A glutamine on one strand of the bacterial protein HicB (annotated as a pilus assembly protein) lay beneath the CDR2 loop of the starting design, a nanobody. Every structure and outcome described here was computed, and none was measured.

Target sequence: MNSKHQKTLQAVFAKPISATIEWRRIELLLIGIGCQCVEGEGSRVSFLMNCHRLDLHRPHPGKEAKRYQVKDVQSFLVLIGVKP

Starting nanobody: EVQLVESGGGLVQPGGSLRLSCAASGVTFSDNAMGWFRQAPGKGREFVATHTTFKGKGRTNYADSVKGRFTISRDNAGNSVYLQMNSLRAEDTAVYYCLFQILRYDRSGRLADYWGQGTQVTVSS

Structure prediction before any mutation:
């Protein structure tokens, strides 16, 4: 992981749950950790690692992740053993 | 419709070795994960090891509790996965489940997971 990924990781685990994290940063973090990114129809995307799965929708037209998405990302990271 | 057949479980003494096998039938997919989870009595299923082929690249991952002792591999024909378990300990006692995961959405917009029925591994003096 690089310094940008580490900054994004810290932001995902911030309290209270952030609403200002750019979606692109979250995608790059998950790919950088080693998740497989499987594209679905429209905005649908899934991230998979160690046979655990995170299902999300890319935001449109905005570029910031919703708070519930950040919470889901945080929970997934804990599940796969990644800590800030 | 993927079917998984597990074998290789049994009773073994601490420090011993076992090799689990899982054969998948009814499938030819380029992007998939095959792997092993285990469940001890009274506990939830826990990840053990996986071999993933995704966009032409293969990758293995292991739970920390088994690194250095267990090795996952796949045959070149593509539909079998193996777990070589060395230096077995009592805490490795569990039912081991094979998993096959297709890394592509189906027509219903779902990612399919297939589980075997499990094979018992018992490590006891």
């Amino acid at each position: 992981m690089n310094s940008k990924h580490q900054k994004t990781l810290q932001a995902v685990f911030a309290k209270p749950i952030s609403a200002t994290i750019e979606w692109r940063r979250i995608e790059l973090l998950l790919i950088g950790i080693g998740c497989q990114c499987v594209e679905g129809e429209g905005s649908r995307v899934s991230f998979l690692m160690n046979c655990h799965r995170l299902d999300l929708h890319r935001p449109h037209p905005g570029k910031e992740a919703k708070r519930y998405q950040v919470k889901d990302v945080q929970s997934f990271l804990v599940l796969i053993g990644v800590k800030p | 419709e993927v079917q998984l057949v597990e074998s290789g479980g049994g009773l073994v003494q601490p420090g011993g070795s076992l090799r689990l096998s899982c054969a998948a039938s009814g499938v030819t997919f380029s992007d998939n994960a095959m792997g092993w989870f285990r469940q001890a009595p009274g506990k939830g299923r826990e990840f053990v090891a996986t071999h993933t082929t995704f966009k032409g690249k293969g990758r293995t991952n292991y739970a920390d509790s088994v690194k250095g002792r267990f090795t996952i591999s796949r045959d070149n024909a593509g539909n079998s996965v193996y777990l070589q378990m060395n230096s077995l300990r009592a805490e490795d006692t569990a039912v081991y489940y094979c998993l096959f995961q297709i890394l592509r959405y189906d027509r219903s917009g779902r990612l399919a997971d297939y589980w075997g029925q499990g094979t018992q591994v018992t490590v006891s003096s």

Residues are numbered sequentially along each chain, not by an antibody scheme. That glutamine, target Q36, met binder T52 and F54, while binder R59 reached target G34. From CDR3, Q101, L103 and L111 gathered around target L48, and Y105 lay along target V38 to G40. Framework residues F37, F47 and N61 met target N50 to H52. All swaps were in the binder, and each variant was built on and compared with the best design so far, the incumbent.

## Variant 1: K55I/L111V

With K55I/L111V, affinity for the target was predicted to decrease. K55 in CDR2 had only grazed target C37, whereas L111 in CDR3 had rested against target L48 and R53, with a backbone hydrogen bond to R53. The variant could not be placed reliably. The shorter valine may have fallen short of L48, but the lost lysine could also have mattered.

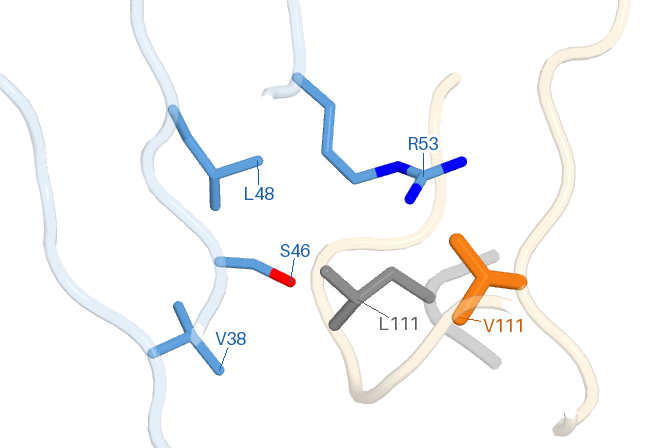
L111V beside target V38, S46, L48 and R53, with the old side chain gray, the new one orange and target residues blue. Only one of the repeated predictions is pictured each time, with dashes for its possible hydrogen bonds; the discussion ignores those that don't recur across predictions.

## Variant 2: F54Y/R59A

Relative to the incumbent, F54Y/R59A made a poorer predicted binder. Both positions lie in CDR2, where F54 had covered target Q36 and V38 and R59 had hydrogen-bonded to the backbone of target G34. Tyrosine added a hydroxyl and alanine removed that bond's donor, but without a trustworthy pose neither could be singled out.

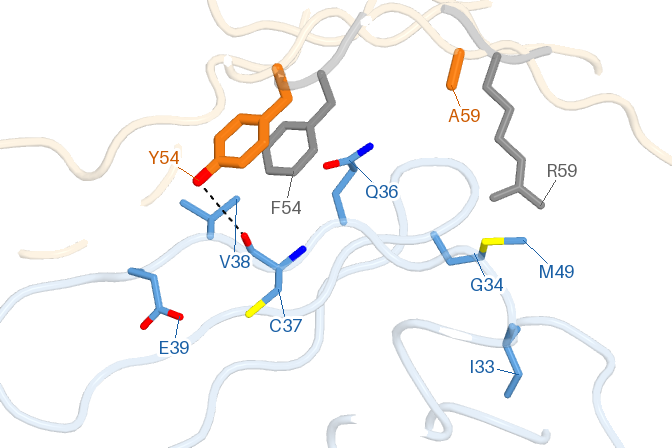
F54Y and R59A with target G34, Q36, V38 and their neighbours.

## Variant 3: F54H/R59E

In the F54H/R59E variant, modelled recognition of the target was poorer, and no dependable pose emerged. Histidine offered target V38 a smaller, more polar ring, and glutamate could not donate arginine's hydrogen bond to target G34. Either change might have been responsible.

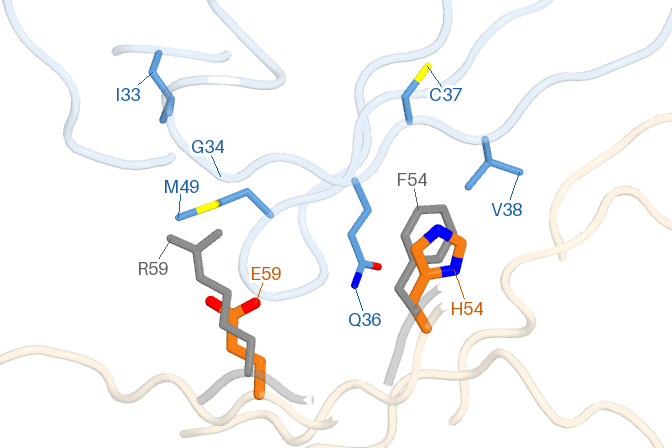
F54H and R59E near target G34, Q36, C37 and V38.

## Variant 4: F54Y/I102Q

The short version for F54Y/I102Q: no predicted change in binding. Y54 covered target Q36 and V38 as phenylalanine had, and CDR3 position 102 made no lasting contact as either residue. Binder L103 gained target V38, while R59 stopped leaning on target G34. The hydroxyl seemed tolerated but found no partner, and the incumbent stayed.

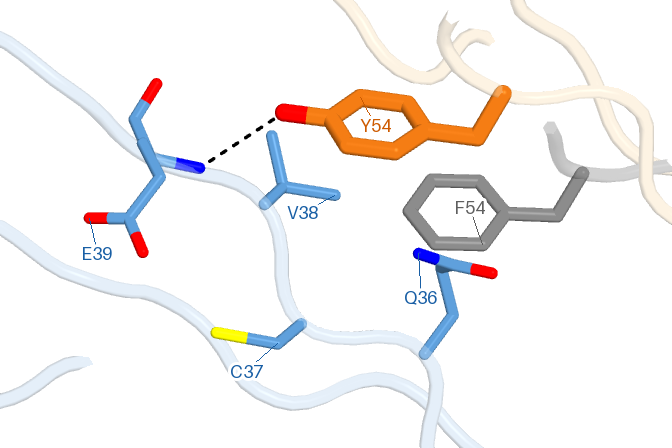
F54Y against target Q36, C37, V38 and E39.

## Variant 5: Y105R/L111Y

In silico, Y105R/L111Y lowered affinity for the target. Y105 in CDR3 had spread across target V38, E39, G40 and R44 and hydrogen-bonded to S46. Arginine there would have brought a positive charge near R44, and tyrosine at 111 more bulk near target L48. These remained guesses, as the variant's pose was uncertain.

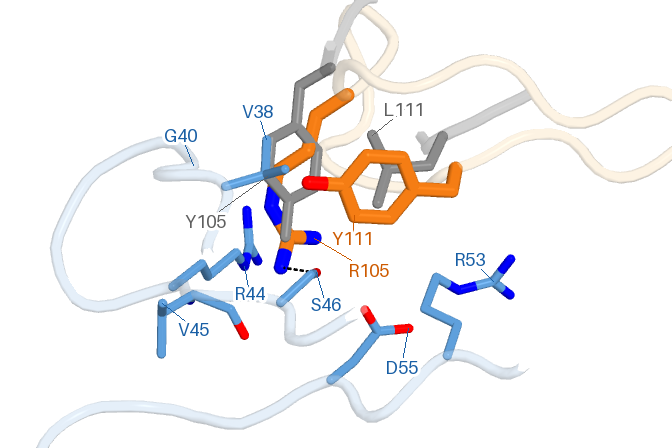
Y105R and L111Y among target V38, G40, R44, S46, R53 and D55.

## Variant 6: F54L

With F54L alone, affinity was expected to fall. Leucine kept the position hydrophobic, yet the contact with target Q36 and V38 gave way to an unresolved pose. This suggested that the flat ring supplied a fit that a branched aliphatic chain could not.

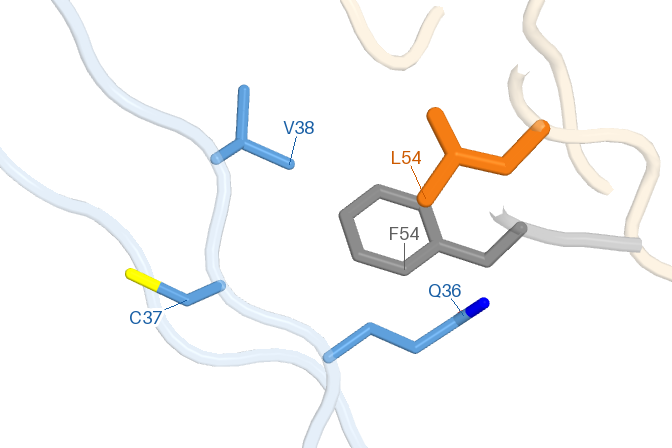
F54L beside target Q36, C37 and V38.

## Variant 7: R59A

Against the incumbent, R59A gave an equivalent predicted binder and was not kept. Alanine lost both the hydrogen bond and the packing with target G34. An exposed hydrogen bond competes with water, which may be why this one was dispensable. R59A by itself therefore did not explain variant 2.

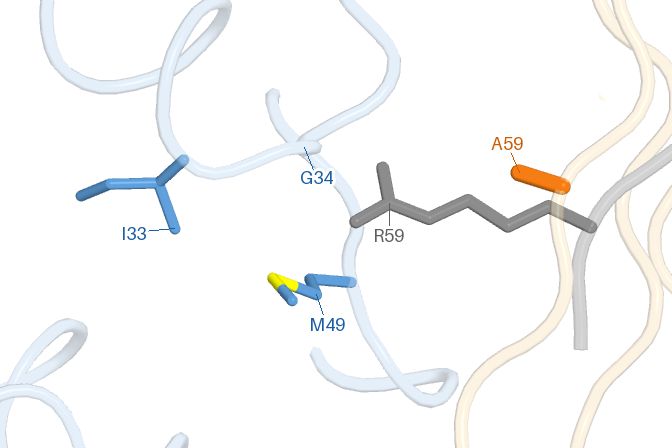
R59A near target I33, G34 and M49.

## Variant 8: F54Y/Q101R

For F54Y/Q101R, computed recognition of the target was poorer. Q101 in CDR3 had lain against target L48, and F54 against Q36 and V38, but the variant had no reliable placement. Since Y54 had been tolerated in variant 4, a long charged side chain beside L48 was a plausible problem in this setting, though the pair may have acted together.

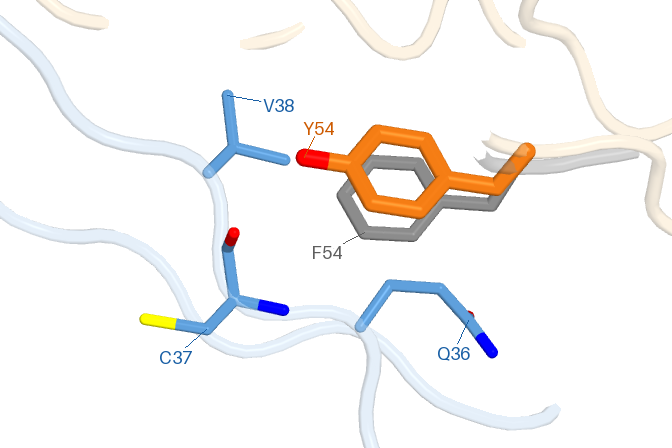
F54Y near target Q36, C37 and V38, with the variant laid onto the earlier design's pose.

## Variant 9: L103F/L111R

In brief, L103F/L111R was predicted to bind worse. Both CDR3 leucines had touched target L48, and no credible pose survived their replacement. Phenylalanine may have crowded that patch, or arginine at 111 may have been repelled by target R53.

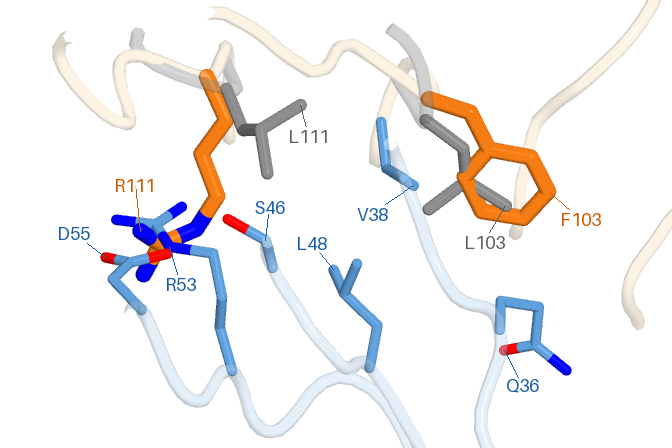
L111R and L103F near target V38, L48, R53 and D55, with the variant laid onto the earlier design's pose.

## Variant 10: F54M/R104M

By computation, F54M/R104M reduced affinity and left the pose in doubt. R104 in CDR3 had only brushed target V38, while F54 had lain against both Q36 and V38. The result echoed F54L in suggesting that position 54 preferred a ring, although the loss of R104 was not tested separately.

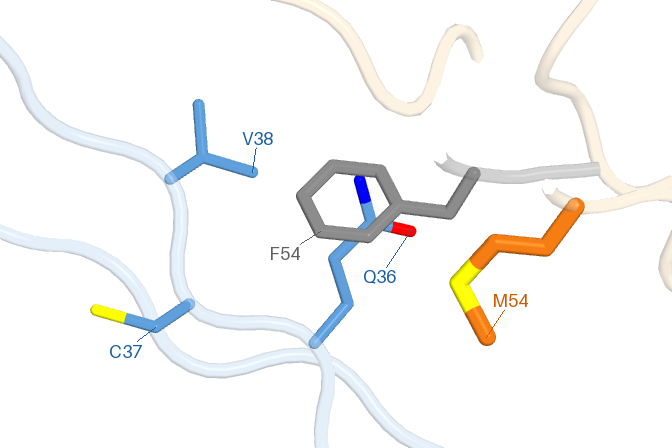
F54M beside target Q36, C37 and V38.

## Variant 11: G58V/R59A

With G58V/R59A, affinity was predicted to increase, and this variant became the incumbent. Neither V58 nor A59 in CDR2 held a lasting target contact. Binder F54 extended onto target C37, while N61 lost its hydrogen bond to target N50. Because R59A alone had been neutral, G58V appeared to make the difference, at least alongside A59. The contacts did not show why, but replacing a flexible glycine may have restrained the loop.

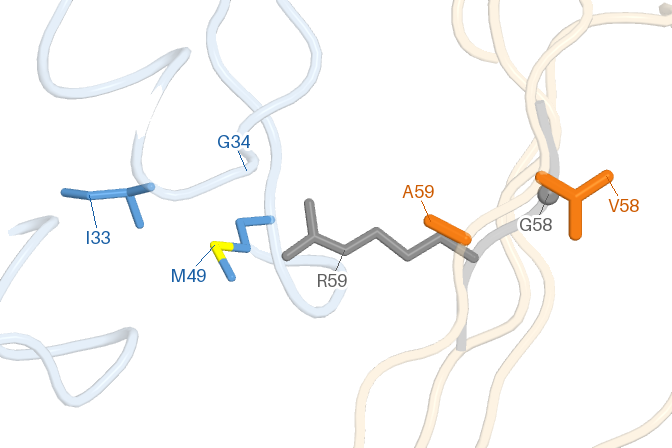
R59A and G58V near target I33, G34 and M49.

## Variant 12: F54Y/Q101R

Relative to the new incumbent, F54Y/Q101R made a better predicted binder and was carried forward. The pose shifted. Y54 left target Q36 and V38 to lie against I31, C37 and E39, and hydrogen-bonded to E39 and target R58. Position 101 traded its contact with target L48 for a hydrogen bond to Q36.

Binder K55 gained a salt bridge with target E39, though it also approached the like charge of target R58, and N61 reached target G34. Binder F37, F47 and T52 lost their contacts with target C51, N50 and Q36, respectively. The same pair had fared worse in variant 8, so its value depended on G58V/R59A, which perhaps opened a pose where both new side chains had polar partners.

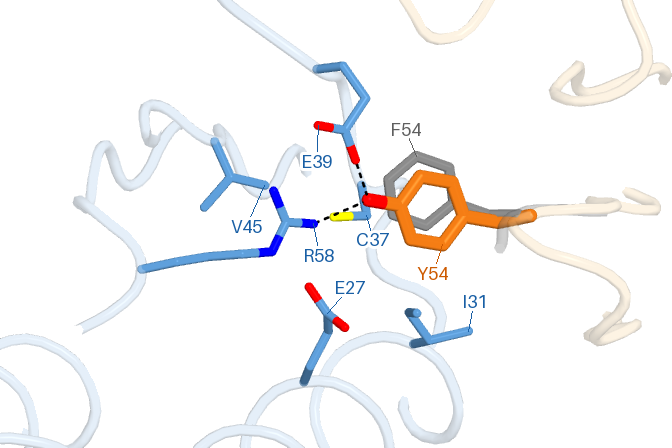
F54Y among target E27, I31, C37, E39, V45 and R58, with the old binder laid onto the new pose.

## Variant 13: T52A

In the T52A variant, modelled recognition was far better, and it took over as incumbent. This CDR2 position only skimmed target Q36, before and after. The changes came nearby: A33 in binder CDR1 settled against Q36, A59 met target G34, and N61 moved from G34 to target M49. Trimming the branched threonine probably let the surfaces sit closer.

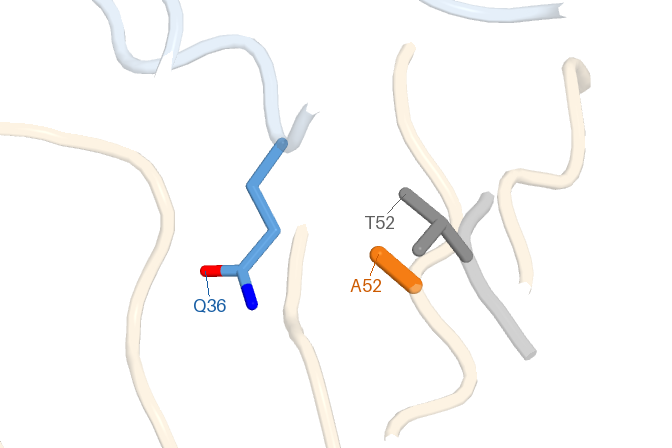
T52A beside target Q36.

## Variant 14: Y54T

The short version for Y54T: much worse predicted binding. Threonine still touched target C37 and hydrogen-bonded to its backbone, and binder L103 gained target Q36. However, the packing against target E39 and the hydrogen bonds to E39 and R58 were gone. A hydroxyl was apparently not enough without the ring that carried it out to those charged residues.

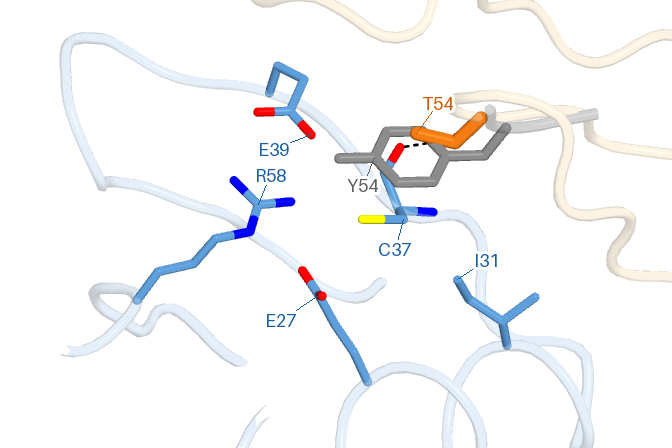
Y54T with target E27, I31, C37, E39 and R58.

## Variant 15: K55S/R101H

In silico, K55S/R101H sharply lowered affinity, and the complex could not be modelled with confidence. Serine could not keep K55's salt bridge with target E39, and histidine probably lacked R101's reach to target Q36. Any relief from removing the charge near target R58 did not appear to compensate.

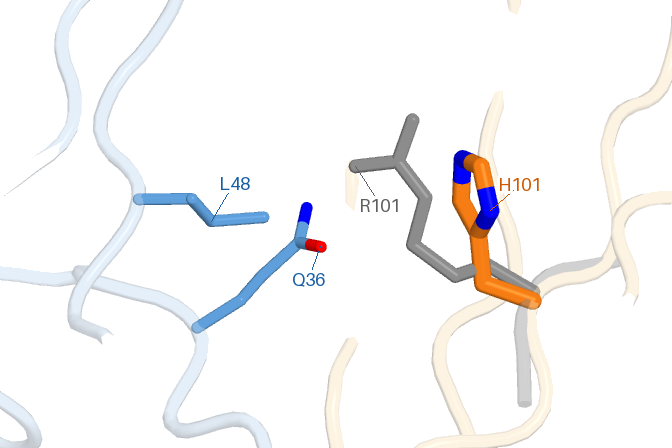
R101H near target Q36 and L48, with the variant laid onto the earlier design's pose.

## Variant 16: Y54F/L103F

With Y54F/L103F, affinity was expected to drop steeply, and no convincing pose was found. Y54F removed the hydroxyl suited to bonding with target E39 and R58. L103 had rested on target V38 and made a backbone-to-backbone hydrogen bond with E39, which a bulkier ring could have disturbed. Their separate costs were unknown.

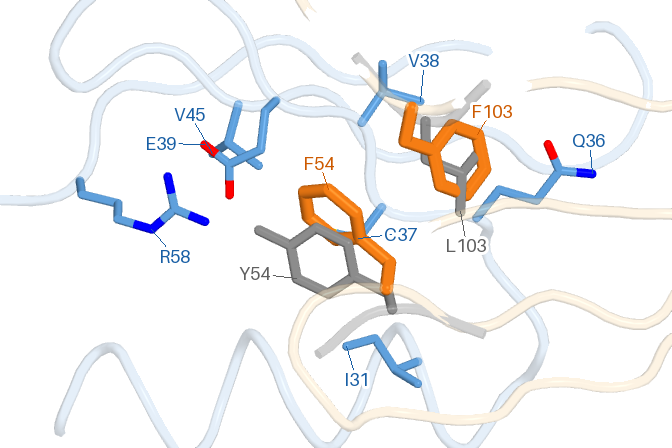
Y54F and L103F near target Q36, C37, V38, E39 and R58, with the variant laid onto the earlier design's pose.

## Variant 17: T50G/K57M

Compared with the incumbent, T50G/K57M made a far poorer predicted binder, in a different pose. Within CDR2, position 57 moved from L28 on a target helix to the strand residues Q36 and V38, and position 50 went from grazing target Q36 to grazing C51. Glycine may have loosened the loop's base, or methionine may have favored another surface.

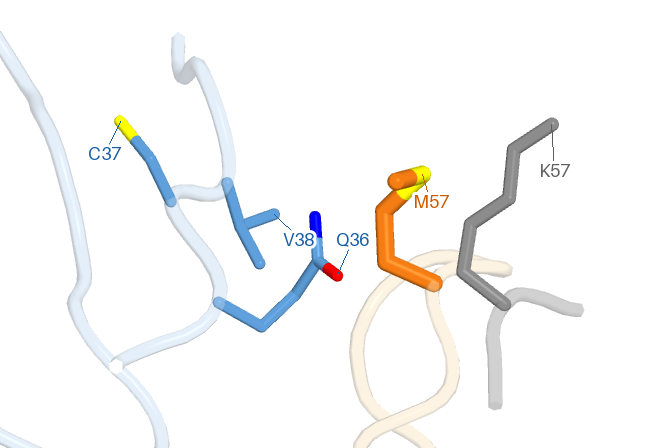
K57M with target Q36, C37 and V38, with the old binder laid onto the new pose.

## Variant 18: Y54F/Y105P

In the Y54F/Y105P variant, computed recognition was far poorer, with no well-defined pose. Y105 had lain against target V38 and S46, hydrogen-bonded to S46 and paired its backbone with that of E39. Proline lacks both the ring hydroxyl and a backbone NH, so it probably suited this strand badly, but Y54's hydroxyl was lost at the same time.

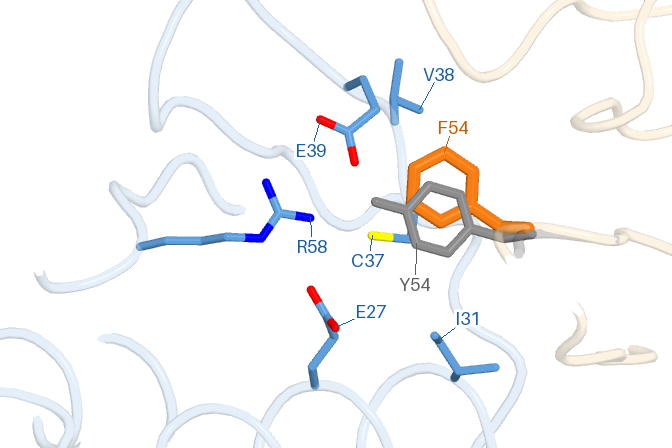
Y54F near target I31, C37, E39 and R58, with the variant laid onto the earlier design's pose.

## Variant 19: Y54T/R101K

In short, Y54T/R101K was expected to bind much worse, and its placement was unreliable. Lysine kept the charge at 101 but lacked the guanidinium group available for bonding to target Q36. Y54T had already been very costly alone, presumably through losing target E39 and R58, so little could be concluded about lysine.

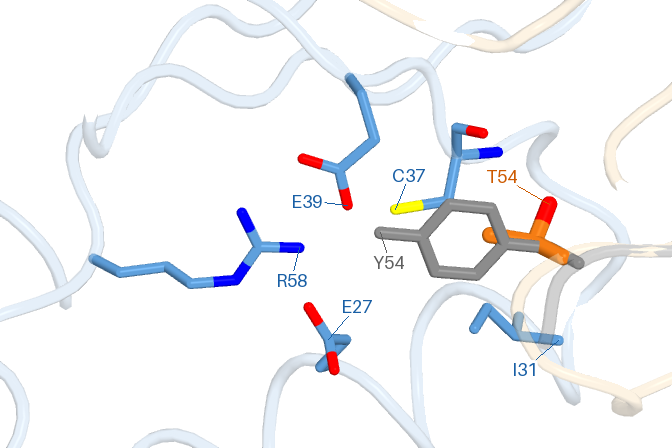
Y54T near target I31, C37, E39 and R58, with the variant laid onto the earlier design's pose.

## What the predictions favor

The best design was variant 13, which carried T52A/F54Y/G58V/R59A/Q101R. It was predicted to bind far better than the start, with a confidently modelled interface.

Final sequence: EVQLVESGGGLVQPGGSLRLSCAASGVTFSDNAMGWFRQAPGKGREFVATHATYKGKVATNYADSVKGRFTISRDNAGNSVYLQMNSLRAEDTAVYYCLFRILRYDRSGRLADYWGQGTQVTVSS

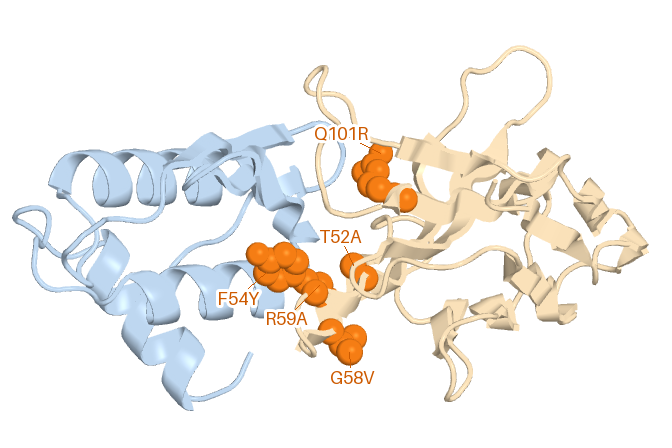
The whole final complex, with the target pale blue, the binder pale orange and the side chains that differ from the start as orange spheres.

The predictions favored a binder centred on the target strand from Q36 to E39. Target E39 took a hydrogen bond from binder Y54, a salt bridge from K55, packing from R104, and backbone pairing from L103 and Y105. Position 54 did best as tyrosine, with its ring against target C37 and its hydroxyl within reach of E39 and target R58. Target V38 suited the hydrophobic cover of L103, Y105 and L111, with Y105 also bonding to S46.

Around target Q36, the models favored a long hydrogen-bond donor, R101, and a small residue at 52, which seemed to let A33 approach. Binder V58 appeared to help indirectly, while A59 fitted against target I31 and G34. At the rim, binder K57 met target L28, and N61 met M49 and N50.

The clearest things to avoid were a ringless residue at 54 and the branched threonine at 52. Removing Y54's hydroxyl or K55's charge, shortening R101, enlarging L103, replacing Y105 or L111, and T50G/K57M also went with poorer predictions, though only in paired swaps. Context mattered too: Y54 and R101 together improved predicted binding only once V58 and A59 were in place.